# A Minibinder for an Anaerolineales Transcriptional Repressor

The surface covered by this helical minibinder is a patch of helices and loops on a transcriptional repressor from an Anaerolineales bacterium. Arginines lie there among polar and nonpolar side chains.

Target sequence: MNNKIPDLTHIRELGFRVTPQRRFILNALAKQDGHTTATDIYQIAQKEMPTLNQATIYRVLDFFCGLNLVTRSDIGGRVVYEFAPDTPHHHLICRHCEQVTVLDDAHFEDLAAHLLAEHGFKADFNHLAIYGVCAHCWDKSM

Starting binder: SRKAVARIMIVELRALHAQYRAQYDAAQKKGQTAEIKKLLTSLEDSMEGAEAEIEDEQMVLRQ

Predicted starting complex, target first:
């Protein structure tokens, strides 16, 4: 799986152009060991694409996050980005404390198979936000 | 609204594109050194990127 250019075909299939900036930033994310800041990308860009400014980097990263190609996390007050894994990520969001739990796609495999078998529907669970009440919040009713 | 945001972004992206174009025209007058050619290529890439972003926002307005 090494040395693949991350999924540029997916961008085109969604109807978007693969611009030099979009290609550059995806390649920069693919080279990093998972936790990349916008500053890291900017430092790389100064040698390879000198007109790429920080505002453009943020817009491209936001664009990728909106397509679920990149995930954004806050780790210790640092905003980090990473190329999304092959498996879609889903979120459980507590309506009371707003805690977010990441849920991998494996929990939906049986549901997807069921939808296909019973309804002829090829479900796309790409990114679900499931709102509810976490154990801490509902268990406090004691 | 999303359409209002798209209109604002198009205005800003057009201004950015014009800035890159002005830098390109100015650099083109300075000659053909390797450094200038590299800058011209980078500015062409930047203009292409802004054009694509404008197209993306224009699609929102047509929906």
């Amino acid at each position: 799986m090494n040395n693949k250019i991350p999924d540029l075909t997916h961008i085109r299939e969604l109807g978007f152009r693969v611009t030099p900036q979009r290609r550059f930033i995806l390649n920069a994310l693919a080279k990093q060991d998972g936790h990349t800041t916008a500053t890291d990308i900017y430092q790389i860009a100064q040698k390879e694409m000198p007109t790429l400014n920080q505002a453009t980097i943020y817009r491209v990263l936001d664009f990728f996050c909106g397509l679920n190609l990149v995930t954004r996390s806050d780790i210790g007050g640092r905003v980090v980005y990473e190329f999304a894994p092959d498996t879609p990520h889903h979120h459980l969001i507590c309506r009371h404390c707003e805690q977010v739990t990441v849920l991998d796609d494996a929990h939906f495999e049986d549901l997807a198979a069921h939808l296909l078998a019973e309804h002829g529907f090829k479900a796309d669970f790409n990114h679900l936000a499931i709102y509810g009440v976490c154990a801490h919040c509902w268990d406090k009713s004691m | 609204s999303r359409k209002a945001v798209a209109r604002i972004m198009i205005v800003e992206l057009r201004a950015l594109h014009a800035q890159y174009r002005a830098q390109y025209d100015a650099a083109q007058k300075k000659g053909q050194t390797a450094e200038i050619k590299k800058l011209l290529t980078s500015l062409e890439d930047s203009m292409e990127g802004a054009e694509a972003e404008i197209e993306d926002e224009q699609m929102v307005l047509r929906q």

At the outset, the binder's second helix supplies the main contacts. Its Glu53, Glu55 and Asp56 form salt bridges with target Arg59, Arg17 and Arg22, respectively, while its Ser42 and Ser46 hydrogen-bond to target Thr51.

All structures and shifts in binding described here are computed, not measured. Each variant is made from the running best and compared with it, and changes are carried forward only where stated.

## Aspartate in place of Glu55

Aspartate in place of binder Glu55 is expected to leave affinity about the same. The shorter acid still forms the salt bridge with target Arg17, suggesting some latitude in length. Binder Lys38 also comes to rest against target Glu48, without evident benefit.

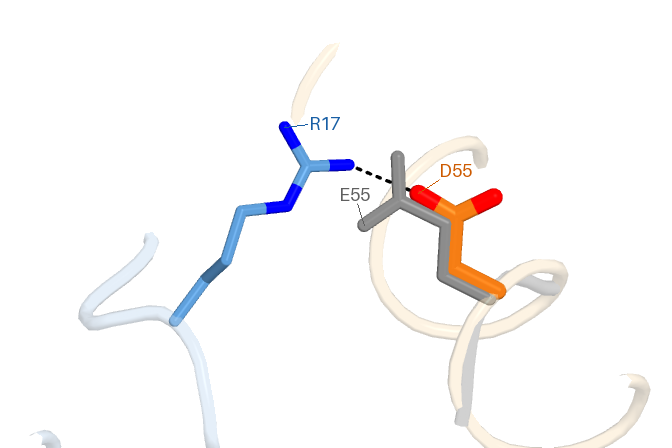
Aspartate (new, orange) in place of Glu55 (old, gray), with target Arg17 in blue. Here and below, any dashes link polar atoms that lie close in one sampled model; the text goes by what most predictions agree on, which may be fewer bonds.

## Arginine in place of Glu55

Arginine at the same position is predicted to impair binding severely. A positive group replaces the acid that pairs with target Arg17, and the model cannot place the binder reliably. Repulsion where there was attraction is the likely cause.

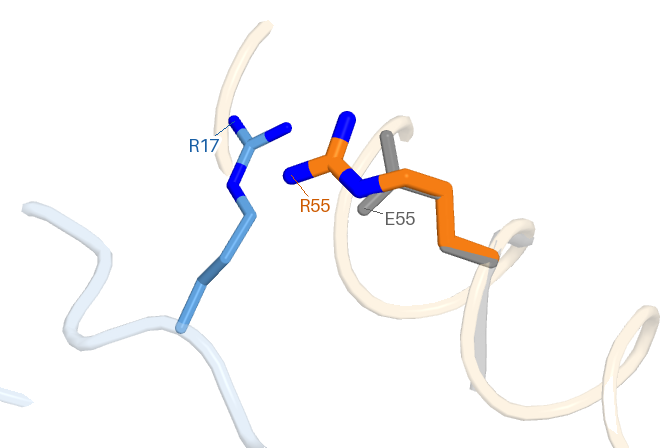
Arginine in place of Glu55, overlaid on the earlier pose beside target Arg17.

## Arginine in place of Leu16

With arginine in place of Leu16, in the first helix, the binder is less likely to bind, by the model. Leucine only grazes target Thr56 and Arg59. The variant's placement is uncertain, but a positive charge near Arg59 may be unfavorable.

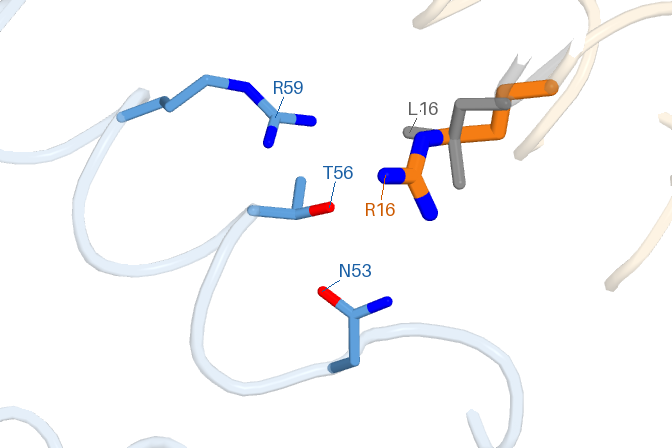
Arginine in place of Leu16, with target Asn53, Thr56 and Arg59.

## Lysine in place of Tyr20

Lysine in place of binder Tyr20 gives a predicted loss. Tyrosine brushes target Thr51, Asn53 and Thr56, whereas lysine brushes only Thr51. The broad ring may cover this polar edge better than a flexible, charged chain.

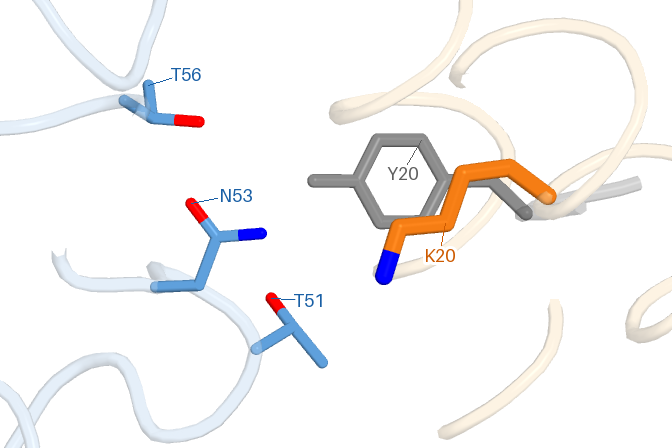
Lysine in place of Tyr20, with target Thr51, Asn53 and Thr56.

## Tyrosine in place of Asp56

Tyrosine in place of binder Asp56 is predicted to improve binding, and this variant becomes the running best. The position gives up its salt bridge with target Arg22 but now packs against target Phe63 as well as Phe16. An aromatic ring plausibly suits these nonpolar neighbors better than a carboxylate, which is costly to remove from water.

Elsewhere, binder Met9 meets target Arg59, and binder Ala52 gains a backbone hydrogen bond to target Arg22. The hydrogen bonds from binder Ser42 and Ser46 to target Thr51 disappear.

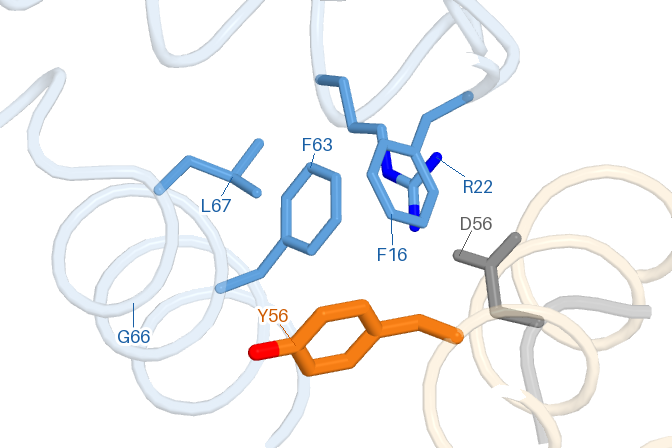
Tyrosine in place of Asp56, with target Phe16, Arg22 and Phe63.

## Lysine in place of Glu55

A large predicted loss follows from lysine in place of binder Glu55. The acid that pairs with target Arg17 is gone, and no dependable complex emerges. Since aspartate is tolerated and both bases are not, charge appears to govern this position.

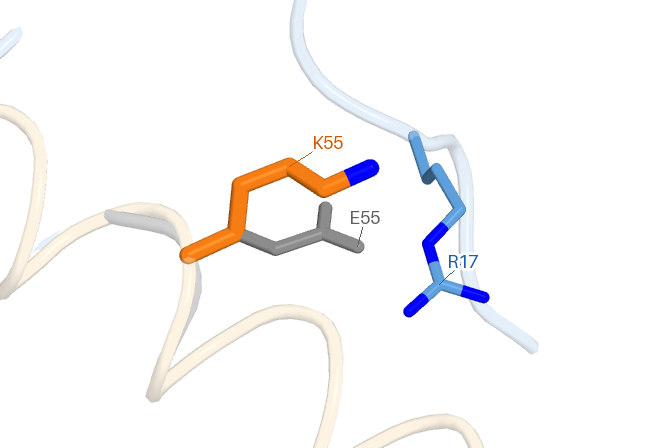
Lysine in place of Glu55, overlaid on the earlier pose beside target Arg17.

## Glutamine in place of Gly49

Glutamine in place of binder Gly49 is expected to enhance affinity and is carried forward. Glycine scarcely reaches target Thr19 and Gln21, while glutamine lies against both and hydrogen-bonds to Thr19. It seems to fill a polar gap, and replacing glycine may also steady the helix.

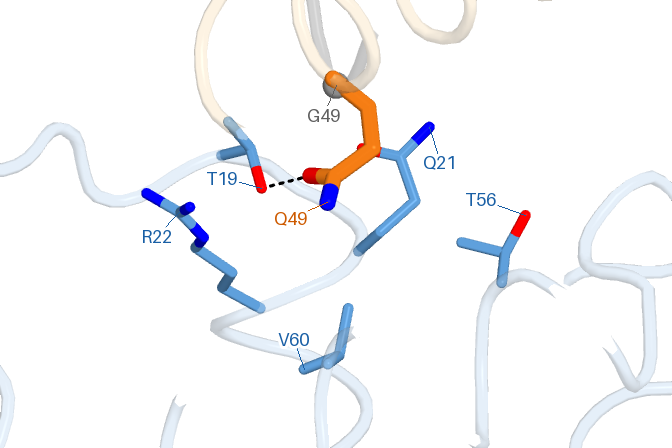
Glutamine in place of Gly49, with target Thr19, Gln21 and Arg22.

## Arginines in place of Ser42 and Glu53

Arginines in place of both Ser42 and Glu53 make the binder far less likely to bind, by the model. Before the changes, Ser42 skims target Thr51 and Glu53 pairs with target Arg59; afterward, the binder's position is unresolved. Charge reversal opposite Arg59 is a plausible cause, but the two effects cannot be separated.

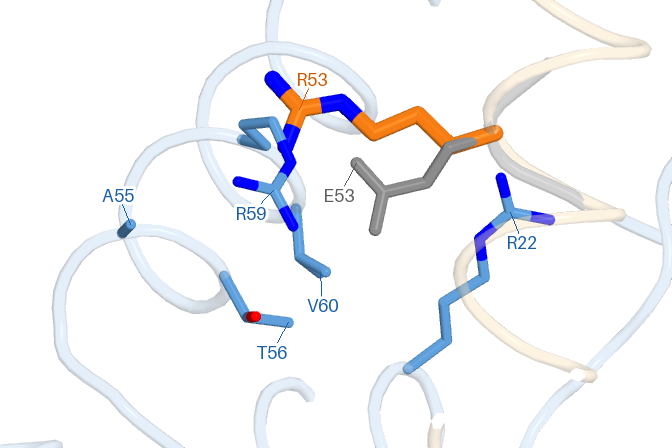
Arginine in place of Glu53, overlaid on the earlier pose with target Arg22, Thr56 and Arg59.

## Valine in place of Ala52

Valine in place of binder Ala52 is predicted to diminish binding sharply. Alanine sits against target Arg17, its backbone hydrogen-bonded to target Arg22, whereas valine yields no trustworthy arrangement. The branched side chain probably crowds this close approach, and it also favors a helix less.

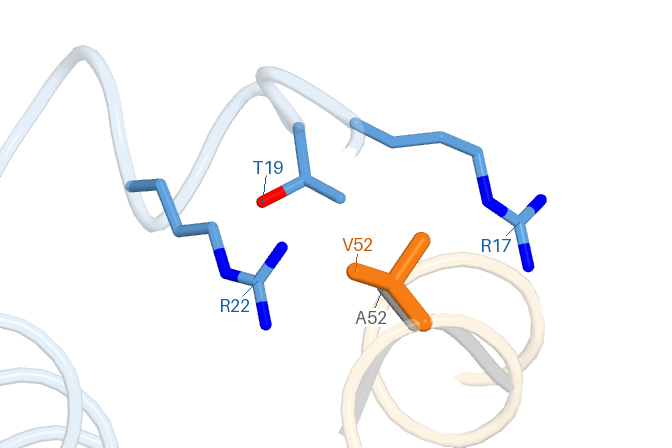
Valine in place of Ala52, overlaid on the earlier pose with target Arg17, Thr19 and Arg22.

## Phenylalanine in place of Met9, threonine in place of Ile36

Phenylalanine in place of binder Met9, together with threonine in place of Ile36, brings a predicted gain, and both enter the running best. The ring rests on target Arg59, as methionine does, while position 36 makes no lasting target contact in either form. Binder Arg2 gains a salt bridge with target Asp62, although binder Glu57 also brings a like charge near that acid. Neither change can be credited alone.

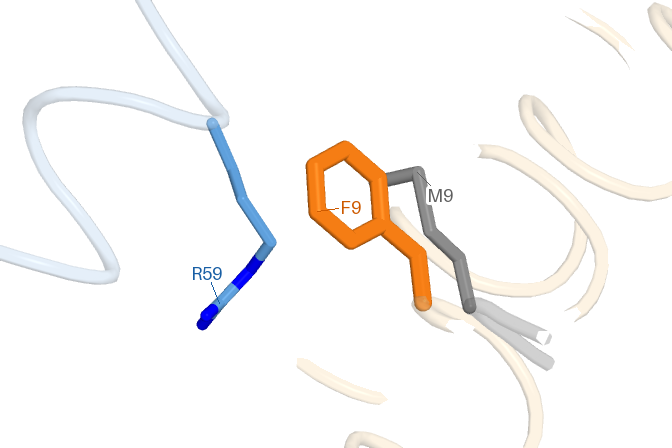
Phenylalanine in place of Met9, with target Arg59.

## Tyrosine in place of Phe9, serine in place of Asp45

Predicted binding holds level with tyrosine in place of binder Phe9 and serine in place of Asp45. Tyrosine stays on target Arg59 and hydrogen-bonds to target Asp62. Serine hydrogen-bonds to target Gln21, replacing a backbone bond, but loses the packing against target Pro20. Binder Arg2 loses its bridge to Asp62, and binder Glu57 no longer lies close to that acid. These effects may cancel.

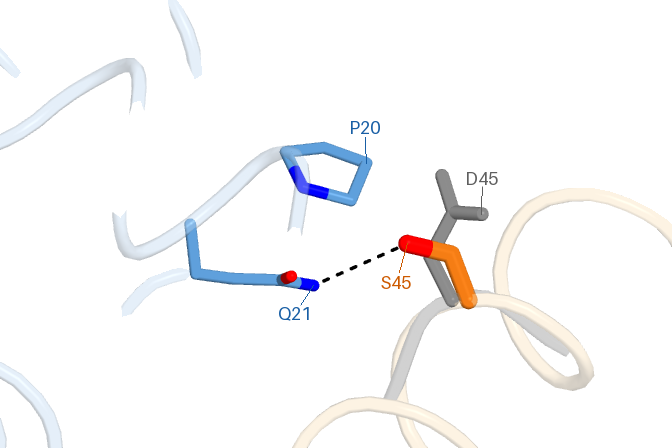
Serine in place of Asp45, with target Pro20 and Gln21.

## Aspartate in place of Tyr56

Restoring aspartate in place of binder Tyr56 is expected to reduce affinity greatly. Without the ring against target Phe16 and Phe63, the model finds no convincing fit. The starting binder accommodates this same aspartate, so the interface seems to have grown dependent on the aromatic contact.

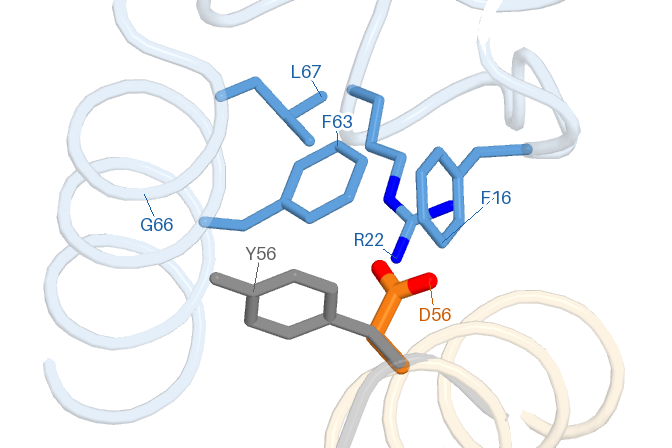
Aspartate in place of Tyr56, overlaid on the earlier pose with target Phe16, Arg22 and Phe63.

## Lysine in place of Glu35

Lysine in place of binder Glu35 makes little difference to predicted binding. Neither residue touches the target consistently, which probably explains why this charge reversal is tolerated.

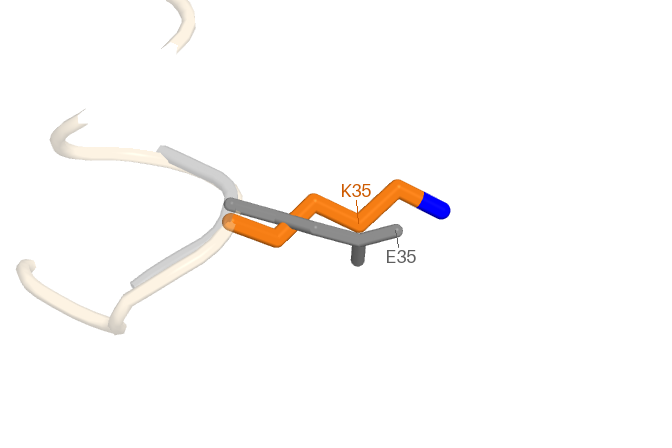
Lysine in place of Glu35, with no target residue near enough to draw.

## Histidine in place of Ser42

With histidine in place of Ser42, the binder is about as likely to bind, by the model. Histidine leans on target Thr51, which serine hardly reaches, but binder Asp45 loses its contacts with target Pro20 and Gln21. One effect may offset the other.

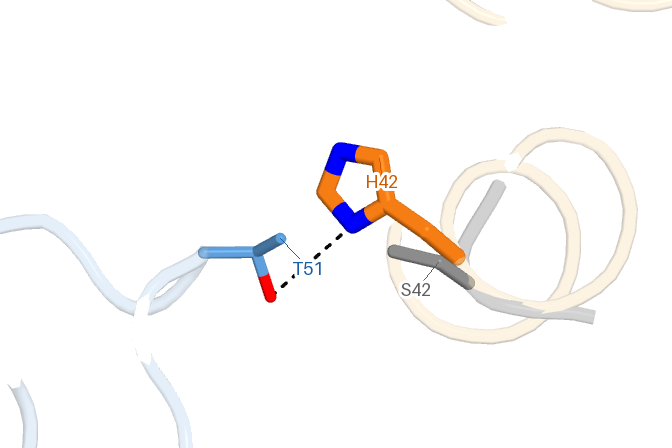
Histidine in place of Ser42, with target Thr51.

## Histidine in place of Arg2

Histidine in place of binder Arg2 is predicted to impair binding heavily. The salt bridge with target Asp62 vanishes, and no stable contact replaces it. Shorter and mostly uncharged at neutral pH, histidine apparently lacks the reach and charge to pair with this acid.

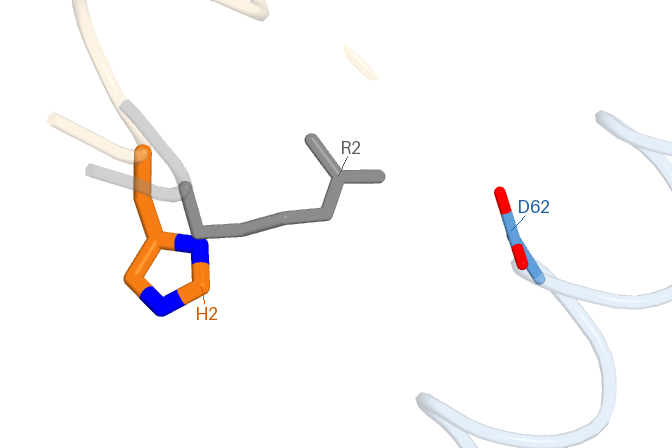
Histidine in place of Arg2, with target Asp62.

## Tryptophan in place of Phe9

Tryptophan in place of binder Phe9 is predicted to boost binding and joins the running best. The larger ring keeps the contact with target Arg59 and extends to target Asp62. An electron-rich indole is a good partner for arginine, which, with the added surface, may explain the result.

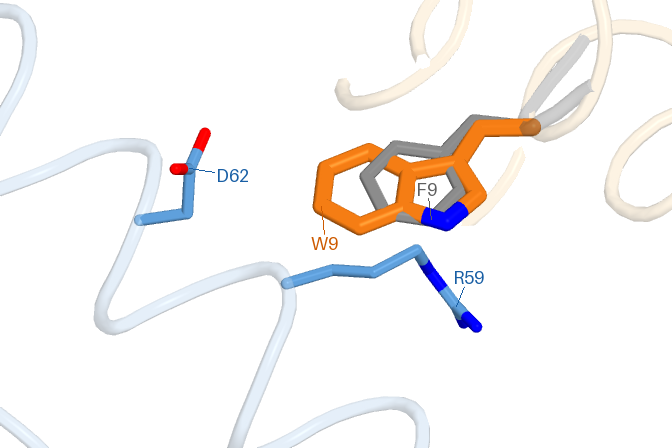
Tryptophan in place of Phe9, with the earlier binder overlaid on the new pose beside target Arg59 and Asp62.

## Serine in place of Gln49

Serine in place of binder Gln49 is expected to reduce affinity. It touches and hydrogen-bonds to target Gln21 but gives up the contacts with target Thr19. Binder Asp45 loses its backbone bond to Gln21, while binder Leu13 meets target Arg59. Glutamine's advantage over both serine and glycine suggests that reaching Thr19 matters.

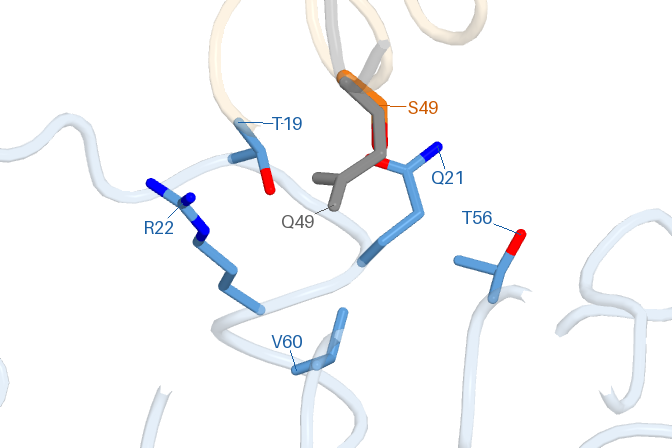
Serine in place of Gln49, with target Thr19, Gln21 and Arg22.

## Isoleucine in place of Ser42

Isoleucine in place of binder Ser42 leaves predicted affinity essentially unchanged. Like histidine, it turns a glancing contact with target Thr51 into packing, so extra contact here appears to be worth little.

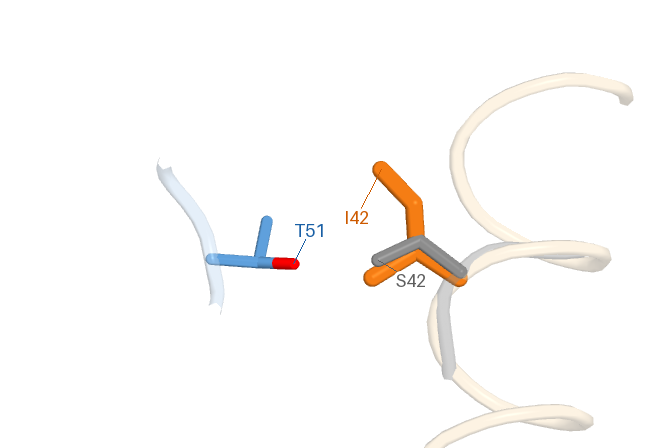
Isoleucine in place of Ser42, with target Thr51.

## Arginine in place of Glu48

Arginine in place of binder Glu48 produces a large predicted loss. The glutamate only skirts target Arg17 and Thr19, yet the variant cannot be positioned with confidence. Direct contacts do not explain so large an effect, though repulsion from Arg17 may contribute.

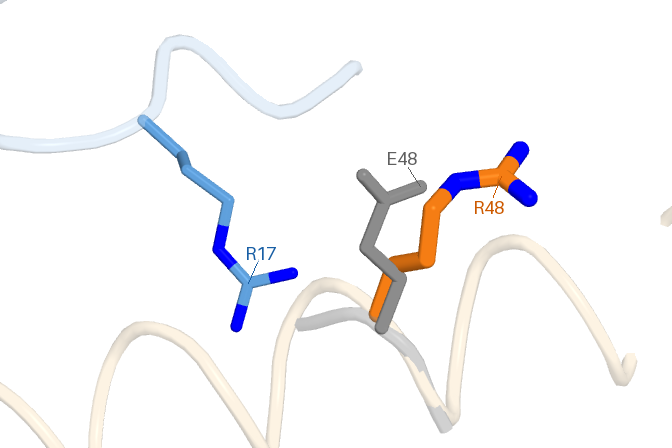
Arginine in place of binder Glu48, overlaid on the earlier pose beside target Arg17.

## What the target wants from a binder

The best design overall carries Trp9, Thr36, Gln49 and Tyr56 and is far more likely to bind than the starting design, by the model. Its interface is predicted with confidence.

Final binder: SRKAVARIWIVELRALHAQYRAQYDAAQKKGQTAETKKLLTSLEDSMEQAEAEIEYEQMVLRQ

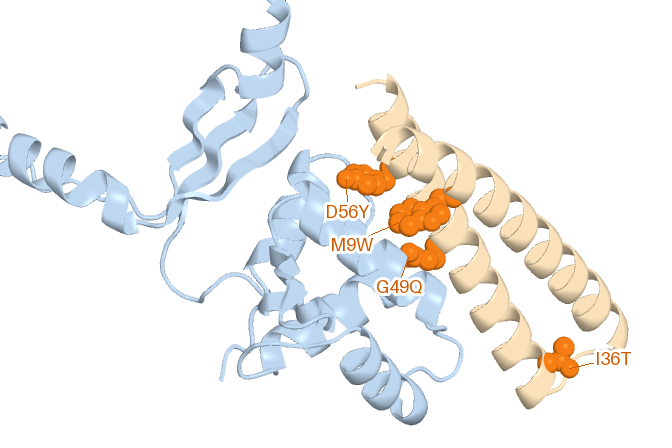
The whole final complex, with the target pale blue, the binder pale orange and side chains that differ from the start as orange spheres.

The predictions favor aromatic rings at two binder positions: tyrosine at 56, against target Phe16 and Phe63, and tryptophan at 9, against target Arg59 and Asp62. They also favor a long polar side chain at 49, able to hydrogen-bond to target Thr19, and a small alanine at 52, close to target Arg17 and Arg22.

Complementary charges surround these contacts. Binder Arg2 pairs with target Asp62, binder Glu53 with target Arg59, and binder Glu51 and Glu55 with target Arg17. Single changes support the roles of Arg2 and of an acid of either length at 55, while Glu51 and Glu53 are not tested alone. Binder positions 35 and 42 appear more permissive.

The predictions disfavor positive charge near the target's arginines, at binder positions 16, 48, 55 and possibly 53. They also argue against lysine at 20, histidine at 2, a short side chain at 49, branching at 52 and trading the ring at 56 for an acid.